Designing a minibinder against a Solobacterium PRD domain-containing protein

The target is a PRD domain-containing protein from Solobacterium: MIDKNSIIERLDILREANIISPTVRKKSELVVNRFLDISDDFDQEKMDVFCVHLAIALSRVEKGECESETDENIVAEIKKNGNYNEASKILNEIEDLFQMEIPEGEKILLLIHICNLLER

The starting design is a 72-residue minibinder: SEELEKLAKLFIDTGDFIGVVELAIKTKSKELKRLAKKNPDKFKEKIKKLSPSSQKLFEGFLDKKMKILDEN

The predicted pose of the binder on its target:
Amino acid sequence: MIDKNSIIERLDILREANIISPTVRKKSELVVNRFLDISDDFDQEKMDVFCVHLAIALSRVEKGECESETDENIVAEIKKNGNYNEASKILNEIEDLFQMEIPEGEKILLLIHICNLLER
Amino acid sequence: SEELEKLAKLFIDTGDFIGVVELAIKTKSKELKRLAKKNPDKFKEKIKKLSPSSQKLFEGFLDKKMKILDEN
Repeated sequence: MIDKNSIIERLDILREANIISPTVRKKSELVVNRFLDISDDFDQEKMDVFCVHLAIALSRVEKGECESETDENIVAEIKKNGNYNEASKILNEIEDLFQMEIPEGEKILLLIHICNLLER
Repeated sequence: SEELEKLAKLFIDTGDFIGVVELAIKTKSKELKRLAKKNPDKFKEKIKKLSPSSQKLFEGFLDKKMKILDEN
């Protein structure tokens, strides 16, 4: 069972420190709510880490900042992960939800966290 | 700032070393950069319990972020 207060605390500190915008704060919480609807048995610490990286990634997307491309060896490794297809589907749903395009380099980094979350 | 210190402490206490690196990159804080260049035992402890694939992925993720930190 996830303690959502732990996640909210992190998002609020990021907002208060002006690391993320009010819009990114809201989007991040909506994404977390989507994950909580998918499953109630996610690991708390993995969710805490994921929400931070999600929020920072969405902040980069909002500002039009580009992540550099990821090492081909890491890209190959994520595509071999048994949770890759499910993680990719979830990320596509996030893109559709906010009508956004997440750059490929940023997608790969988010997929690492999502695949880890799905390893329950 | 006070907010950044609070967040960095939270990340260190929970073993979110990559969170410290991301903050250092985002804020360009010299203190956070110094903290990010340490190799916290808590991060190593957390990833040891993950599958070999996840360990490799997180190590690669960290390597990428550390290169960004060093270059910028």

All structures and binding outcomes described here come from computation, and none has been measured.

The first candidate carries F58L and G60E and is predicted to bind far more weakly than the starting design, which remains the working design. In binder helix 4, Phe58 lies against the target's Ile112, His113 and Asn116, whereas the smaller leucine reaches only Ile112. The binder's new Glu60 meets the target's Ile74, placing a charge beside a hydrophobic side chain. Either edit could be responsible.

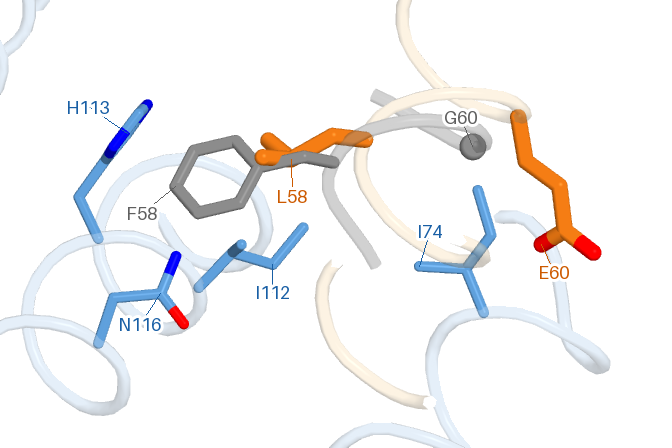
F58L and G60E near the target's Ile74, Ile112, His113 and Asn116, with old side chains in gray, new ones in orange and target residues in blue. Only one of the repeated predictions is pictured each time, with dashes for its possible hydrogen bonds; a bond that most other predictions lack is treated as absent in the text.

Combining E22D with L50P is expected to reduce affinity sharply. Glu22, in binder helix 2, rests on the target's His53 and Ile56 and forms a salt bridge with its Arg60. Aspartate keeps the charge but is one carbon shorter, and only grazes His53. Proline in place of the binder's loop residue Leu50 largely gives up contact with the target's Asn116. Both edits shorten the binder's reach, which may explain the loss.

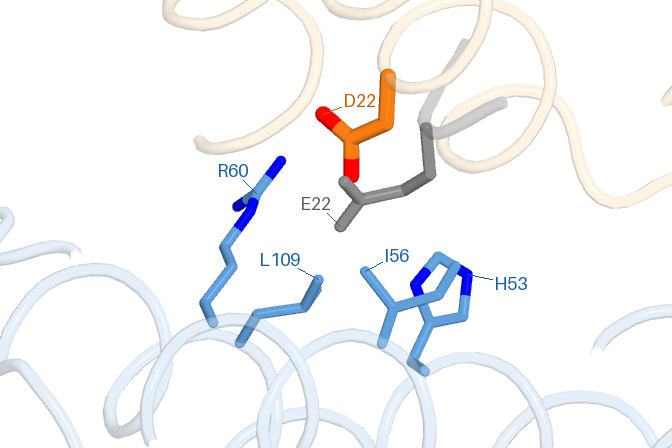
E22D beside the target's His53, Ile56 and Arg60.

L7V alone leaves predicted binding about the same and is not carried forward. At this position in binder helix 1, valine touches the target's Ile13 and Leu14 just as leucine does. A smaller hydrophobic side chain seems adequate here, at least with its neighbors unchanged.

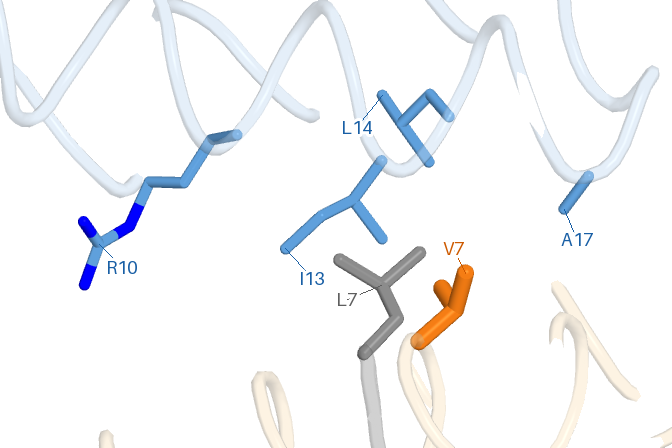
L7V with the target's Arg10, Ile13, Leu14 and Ala17.

With K46D and F58L, the candidate is much less likely to bind, by the model. Lys46 in binder helix 3 forms a salt bridge with the target's Glu45, and the oppositely charged aspartate finds no stable partner. The binder's Leu58 again keeps the target's Ile112 but lets go of His113 and Asn116. The cost of the lost ring cannot be separated from that of the lost salt bridge.

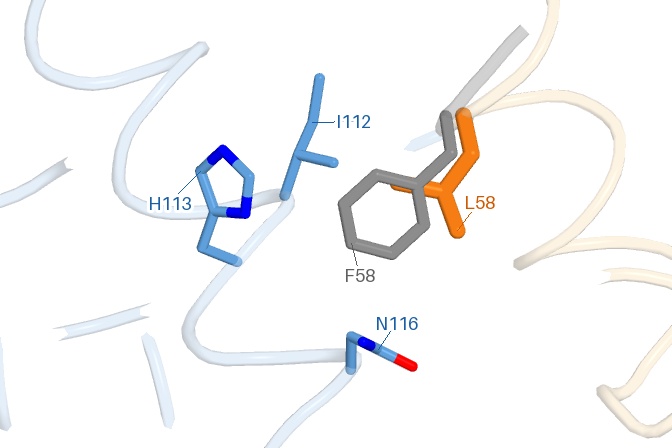
F58L beside the target's Ile112, His113 and Asn116.

L50W and G60Y together are expected to enhance affinity, and this candidate becomes the working design. The binder's Trp50 retains leucine's contact with the target's Asn116 and extends to its Lys46. Where the binder's Gly60 only brushes the target's Ile74, tyrosine lies against both Ile74 and Asp71. Large aromatic side chains plausibly cover surface that was left open, though the gain belongs to the pair.

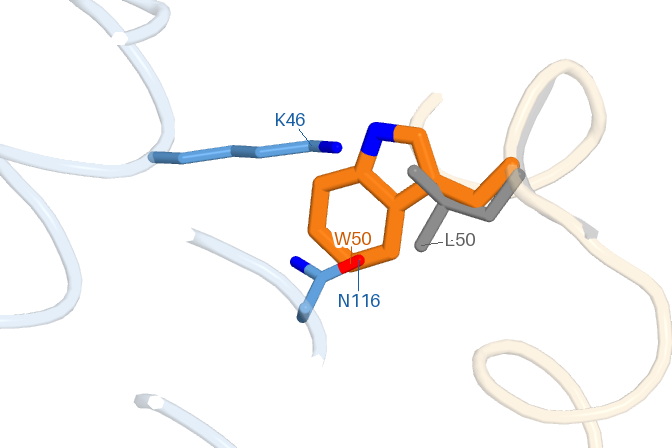
L50W next to the target's Lys46 and Asn116.

Adding S54R gives a candidate predicted to bind more tightly, and it takes over as the working design. Ser54 in binder helix 4 hydrogen bonds to the target's Asn116 and Glu119. Arginine keeps only the Asn116 bond and brings its positive charge near the target's Lys46, so its own contacts do not explain the gain. The benefit may be indirect, since the binder's Asp16 and Ile18 now engage the target's His53.

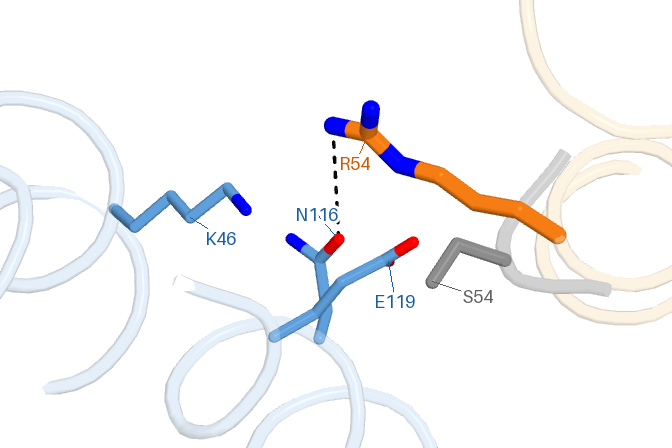
S54R among the target's Lys46, Asn116 and Glu119.

The pairing of L4T and L7V is predicted to bind much more weakly than the working design. In binder helix 1, Leu4 touches the target's Ile19, while the smaller, more polar threonine makes no lasting contact. The binder's Val7 now reaches the target's Ile13 but not Leu14. Since L7V was tolerated earlier, the likelier cause is L4T, or trimming both hydrophobic residues at once.

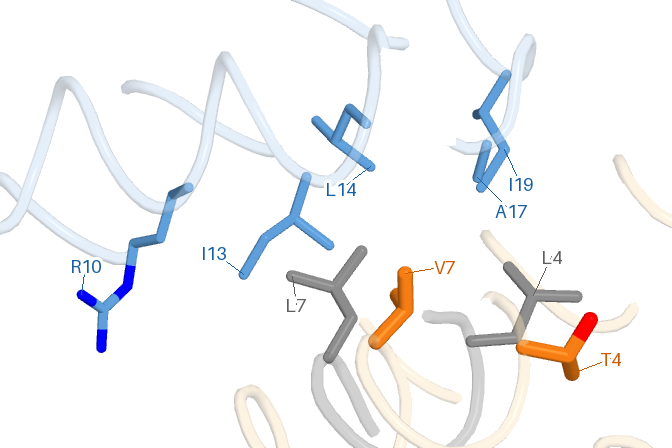
L4T and L7V facing the target's Ile13, Leu14, Ala17 and Ile19.

A candidate with G19S and K65I is far less likely to bind, by the model. Serine at position 19 of binder helix 2 trades glycine's faint contact with the target's His53 for equally faint ones with Val49 and Val52. In binder helix 4, Lys65 forms a salt bridge with the target's Glu67, despite the like charge of Arg60 nearby, and isoleucine holds on to nothing. The missing bridge may matter, as may crowding at position 19, since the binder's Asp16 also loses the target's His53.

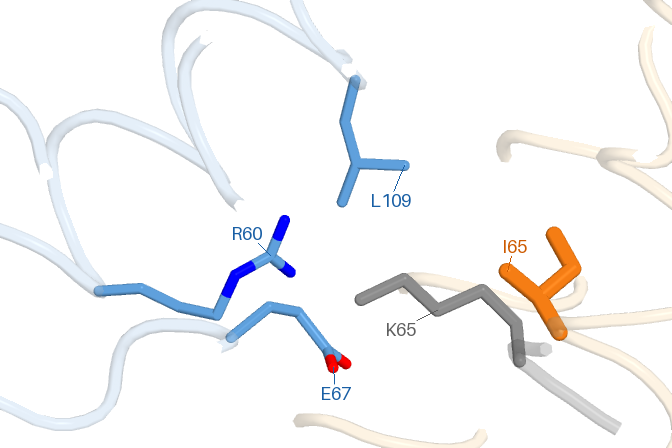
K65I near the target's Arg60, Glu67 and Leu109.

K26Q combined with F58L is expected to reduce affinity. Lys26 in binder helix 2 touches the target's Ile19, hydrogen bonds to Ser59 and sits near the positive Lys63. Glutamine removes that repulsion and lies against Ile19 and Ile56, but drops the hydrogen bond. The binder's Leu58 this time has no steady contact with the target. F58L recurs in weaker candidates, which casts suspicion on it without isolating it.

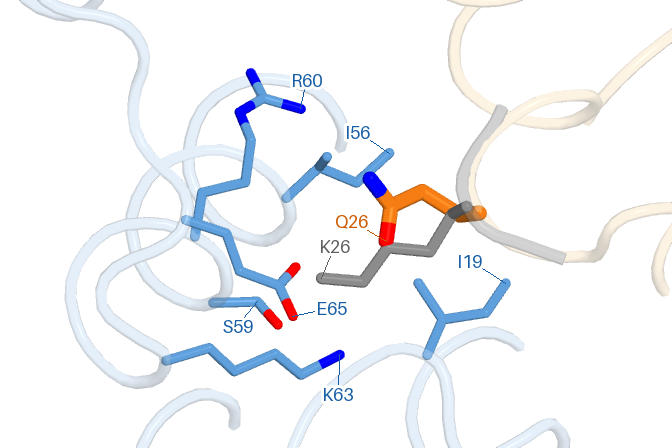
K26Q with the target's Ile19, Ile56, Ser59 and Lys63.

The edits D16E and K64L yield far weaker predicted binding. The binder's loop residue Asp16 touches the target's Val49 and hydrogen bonds to His53, whereas the longer glutamate leaves His53 and approaches the like-charged Glu45. In binder helix 4, Leu64 keeps lysine's contact with the target's Leu109 and meets Ser68, but cannot make its salt bridge to Glu67 or its hydrogen bond to the Glu69 backbone. Both sites appear to need well-placed polar groups.

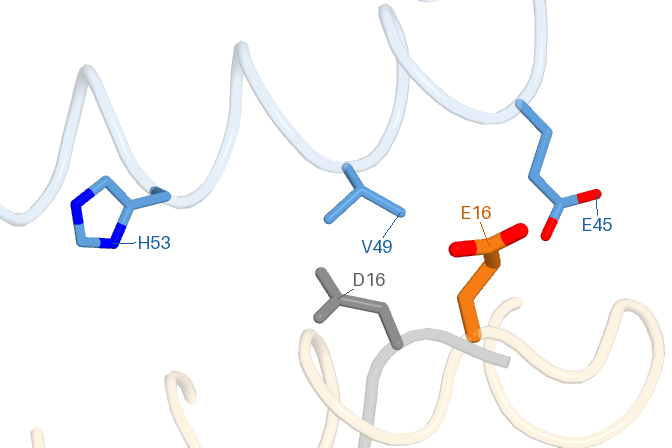
D16E beside the target's Glu45, Val49 and His53.

Introducing L7I and K65N is expected to reduce affinity greatly. The binder's Ile7 preserves the contacts with the target's Ile13 and Leu14. Its neutral Asn65 loses the salt bridge to the target's Glu67, and the neighboring binder residue Lys64 slips away from the target's Leu109 and Glu69. This points toward position 65, where both replacements lose the bridge, although neither was tried alone.

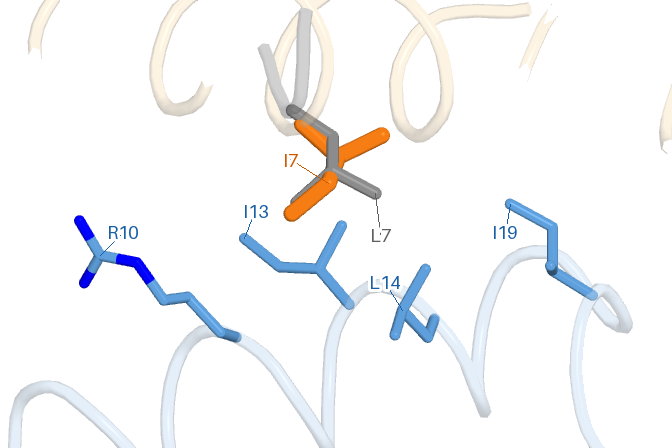
L7I against the target's Ile13 and Leu14.

With G19T and T27L, both in binder helix 2, the candidate is predicted to bind far more weakly. Leucine touches the target's Ile19 as the binder's Thr27 does, and the binder's Thr19 gains contact with the target's Val52 and a hydrogen bond to His53. These local contacts do not account for the result. Threonine may, like serine, crowd a spot suited to glycine, as the binder's Asp16 again loosens its hold on the target's His53.

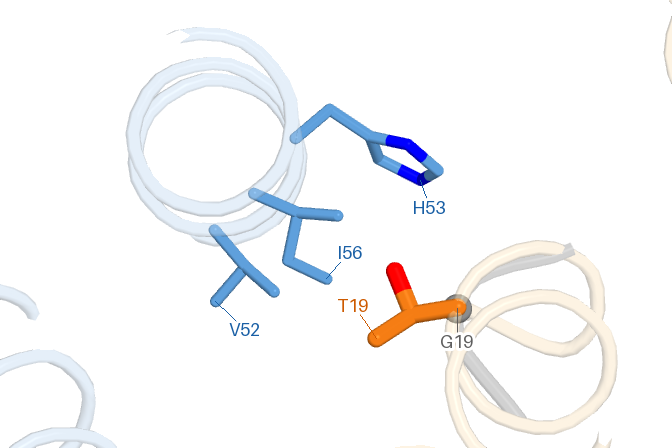
G19T near the target's Val52, His53 and Ile56.

S53N and F61Y, both in binder helix 4, make the candidate more likely to bind, by the model, and it becomes the working design. The binder's Ser53 hydrogen bonds to the side chain of the target's Glu77, and asparagine also reaches the Glu77 backbone and Asn81. The binder's Tyr61 keeps phenylalanine's contacts with the target's Leu109 and His113, adds Ile112, and hydrogen bonds to His53 and His113. Each edit seems to add polar pairing while preserving the existing fit, and either may drive the gain.

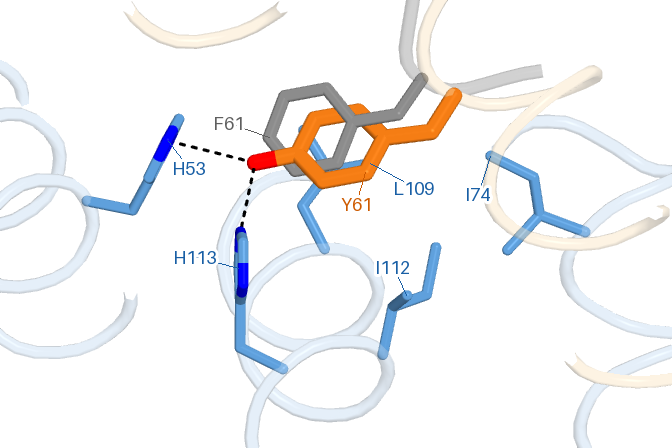
F61Y among the target's His53, Leu109, Ile112 and His113.

The single edit L10E is expected to reduce affinity. Leu10 in binder helix 1 only skims the target's Arg10 and Ile13, and glutamate forms a salt bridge with that arginine. However, the binder's Leu7 loses the target's Leu14, and the binder's Glu3 loses the target's Ala17. An exposed salt bridge often gains little because water competes for both charges, and this one may not repay the disturbed packing.

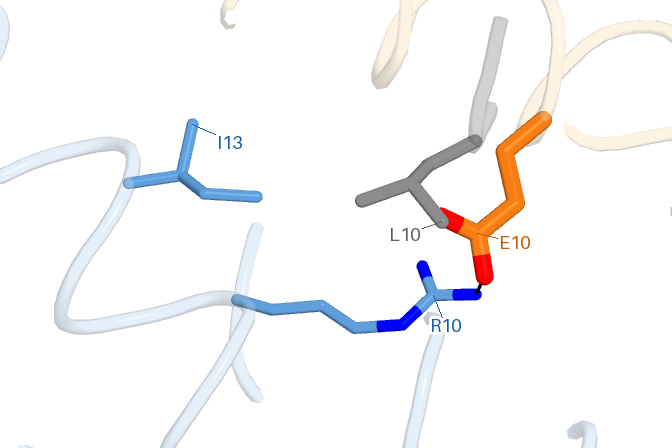
L10E with the target's Arg10 and Ile13.

F11L and K26Q together leave the expected affinity roughly unchanged and are not kept. In binder helix 1, Leu11 touches the target's Val52 as phenylalanine does. The binder's Gln26 rests on the target's Ile56, giving up Ile19, the Ser59 hydrogen bond and a salt bridge with Glu65, but escaping repulsion from Lys63. These effects may cancel, which suggests that F58L was the costlier edit in the earlier pairing with K26Q.

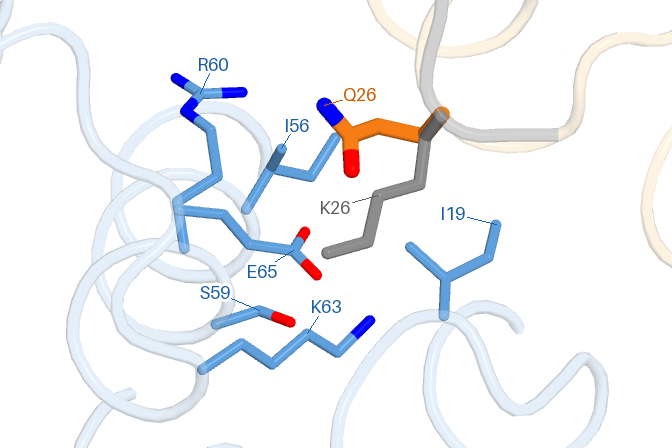
K26Q near the target's Ile56, Ser59, Lys63 and Glu65.

A candidate bearing F58M and Y61F is much less likely to bind, by the model. Methionine at binder position 58 keeps the target's Ile112 but loses Asn116, much like leucine. The binder's Phe61 lies against the target's Ile108, Leu109 and Ile112, and without a hydroxyl it cannot hydrogen bond to His53 or His113. The result is consistent with a need for both the ring at 58 and the hydroxyl at 61, though it does not separate them.

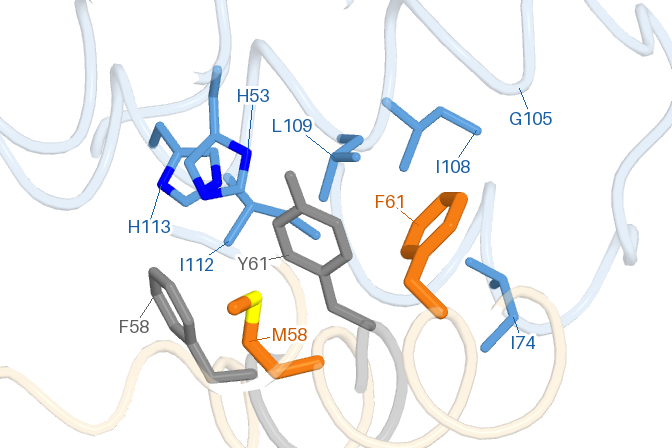
F58M and Y61F facing the target's His53, Ile108, Leu109, Ile112 and His113.

L35F makes little difference to predicted binding and is not adopted. Neither leucine nor phenylalanine at this position in binder helix 3 has a lasting contact with the target, so the larger ring presumably has nothing to add to the interface.

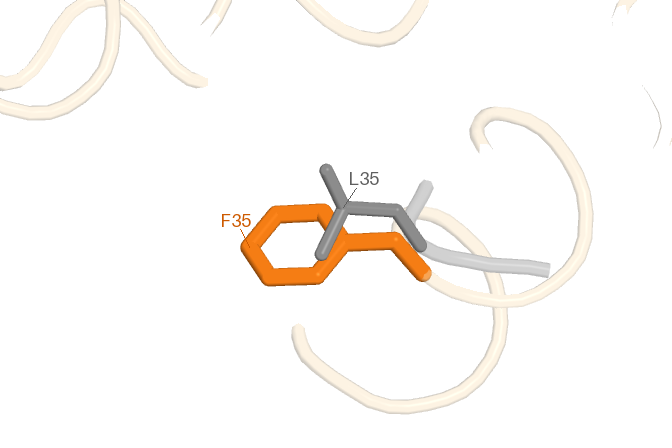
L35F, with no target residue close enough to be drawn.

The best design overall carries L50W, S53N, S54R, G60Y and F61Y. It is predicted to bind far more tightly than the starting design, with a confidently modelled interface: SEELEKLAKLFIDTGDFIGVVELAIKTKSKELKRLAKKNPDKFKEKIKKWSPNRQKLFEYYLDKKMKILDEN

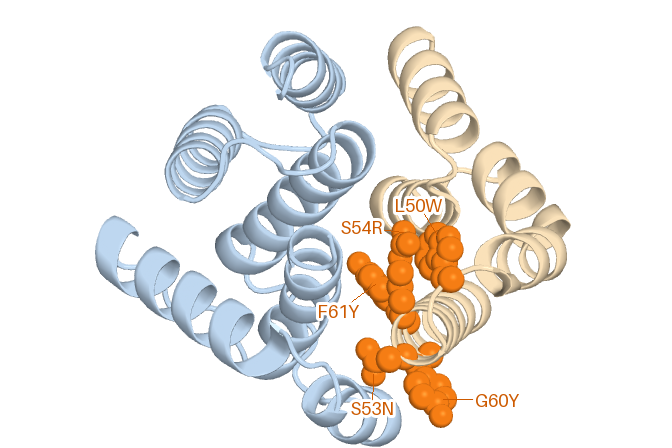
The whole final complex, with the target in pale blue, the binder in pale orange and the side chains that differ from the start as orange spheres.

The predictions favor a binder whose helix 4 presents aromatic rings and polar groups with enough reach. Phe58 covers the target's Ile112 and Asn116, Tyr60 covers its Ile74, and Tyr61 joins hydrophobic contact at Leu109 and Ile112 with hydrogen bonds to His53 and His113. The binder's Leu57 fits against the target's Ile78 and Ile112, its Asn53 bonds to the target's Glu77 and Asn81, and its Arg54 bonds to the target's Asn116. Trp50 accompanies a predicted gain but has no steady contact in the final complex.

Elsewhere, the predictions favor hydrophobic side chains at binder positions 4, 7 and 11, facing the target's Ile19, Ile13, Leu14 and Val52. They also favor keeping the binder's Asp16 by the target's His53, its Glu22 by the target's Arg60, its lysines 64 and 65 near the target's Glu67, and its glycine at 19, although these preferences rest on paired edits. The changes to avoid, by the model, are replacing the ring at 58, altering the length of those acidic side chains, removing those lysines' charges, and adding a salt bridge at 10 at the expense of nearby packing.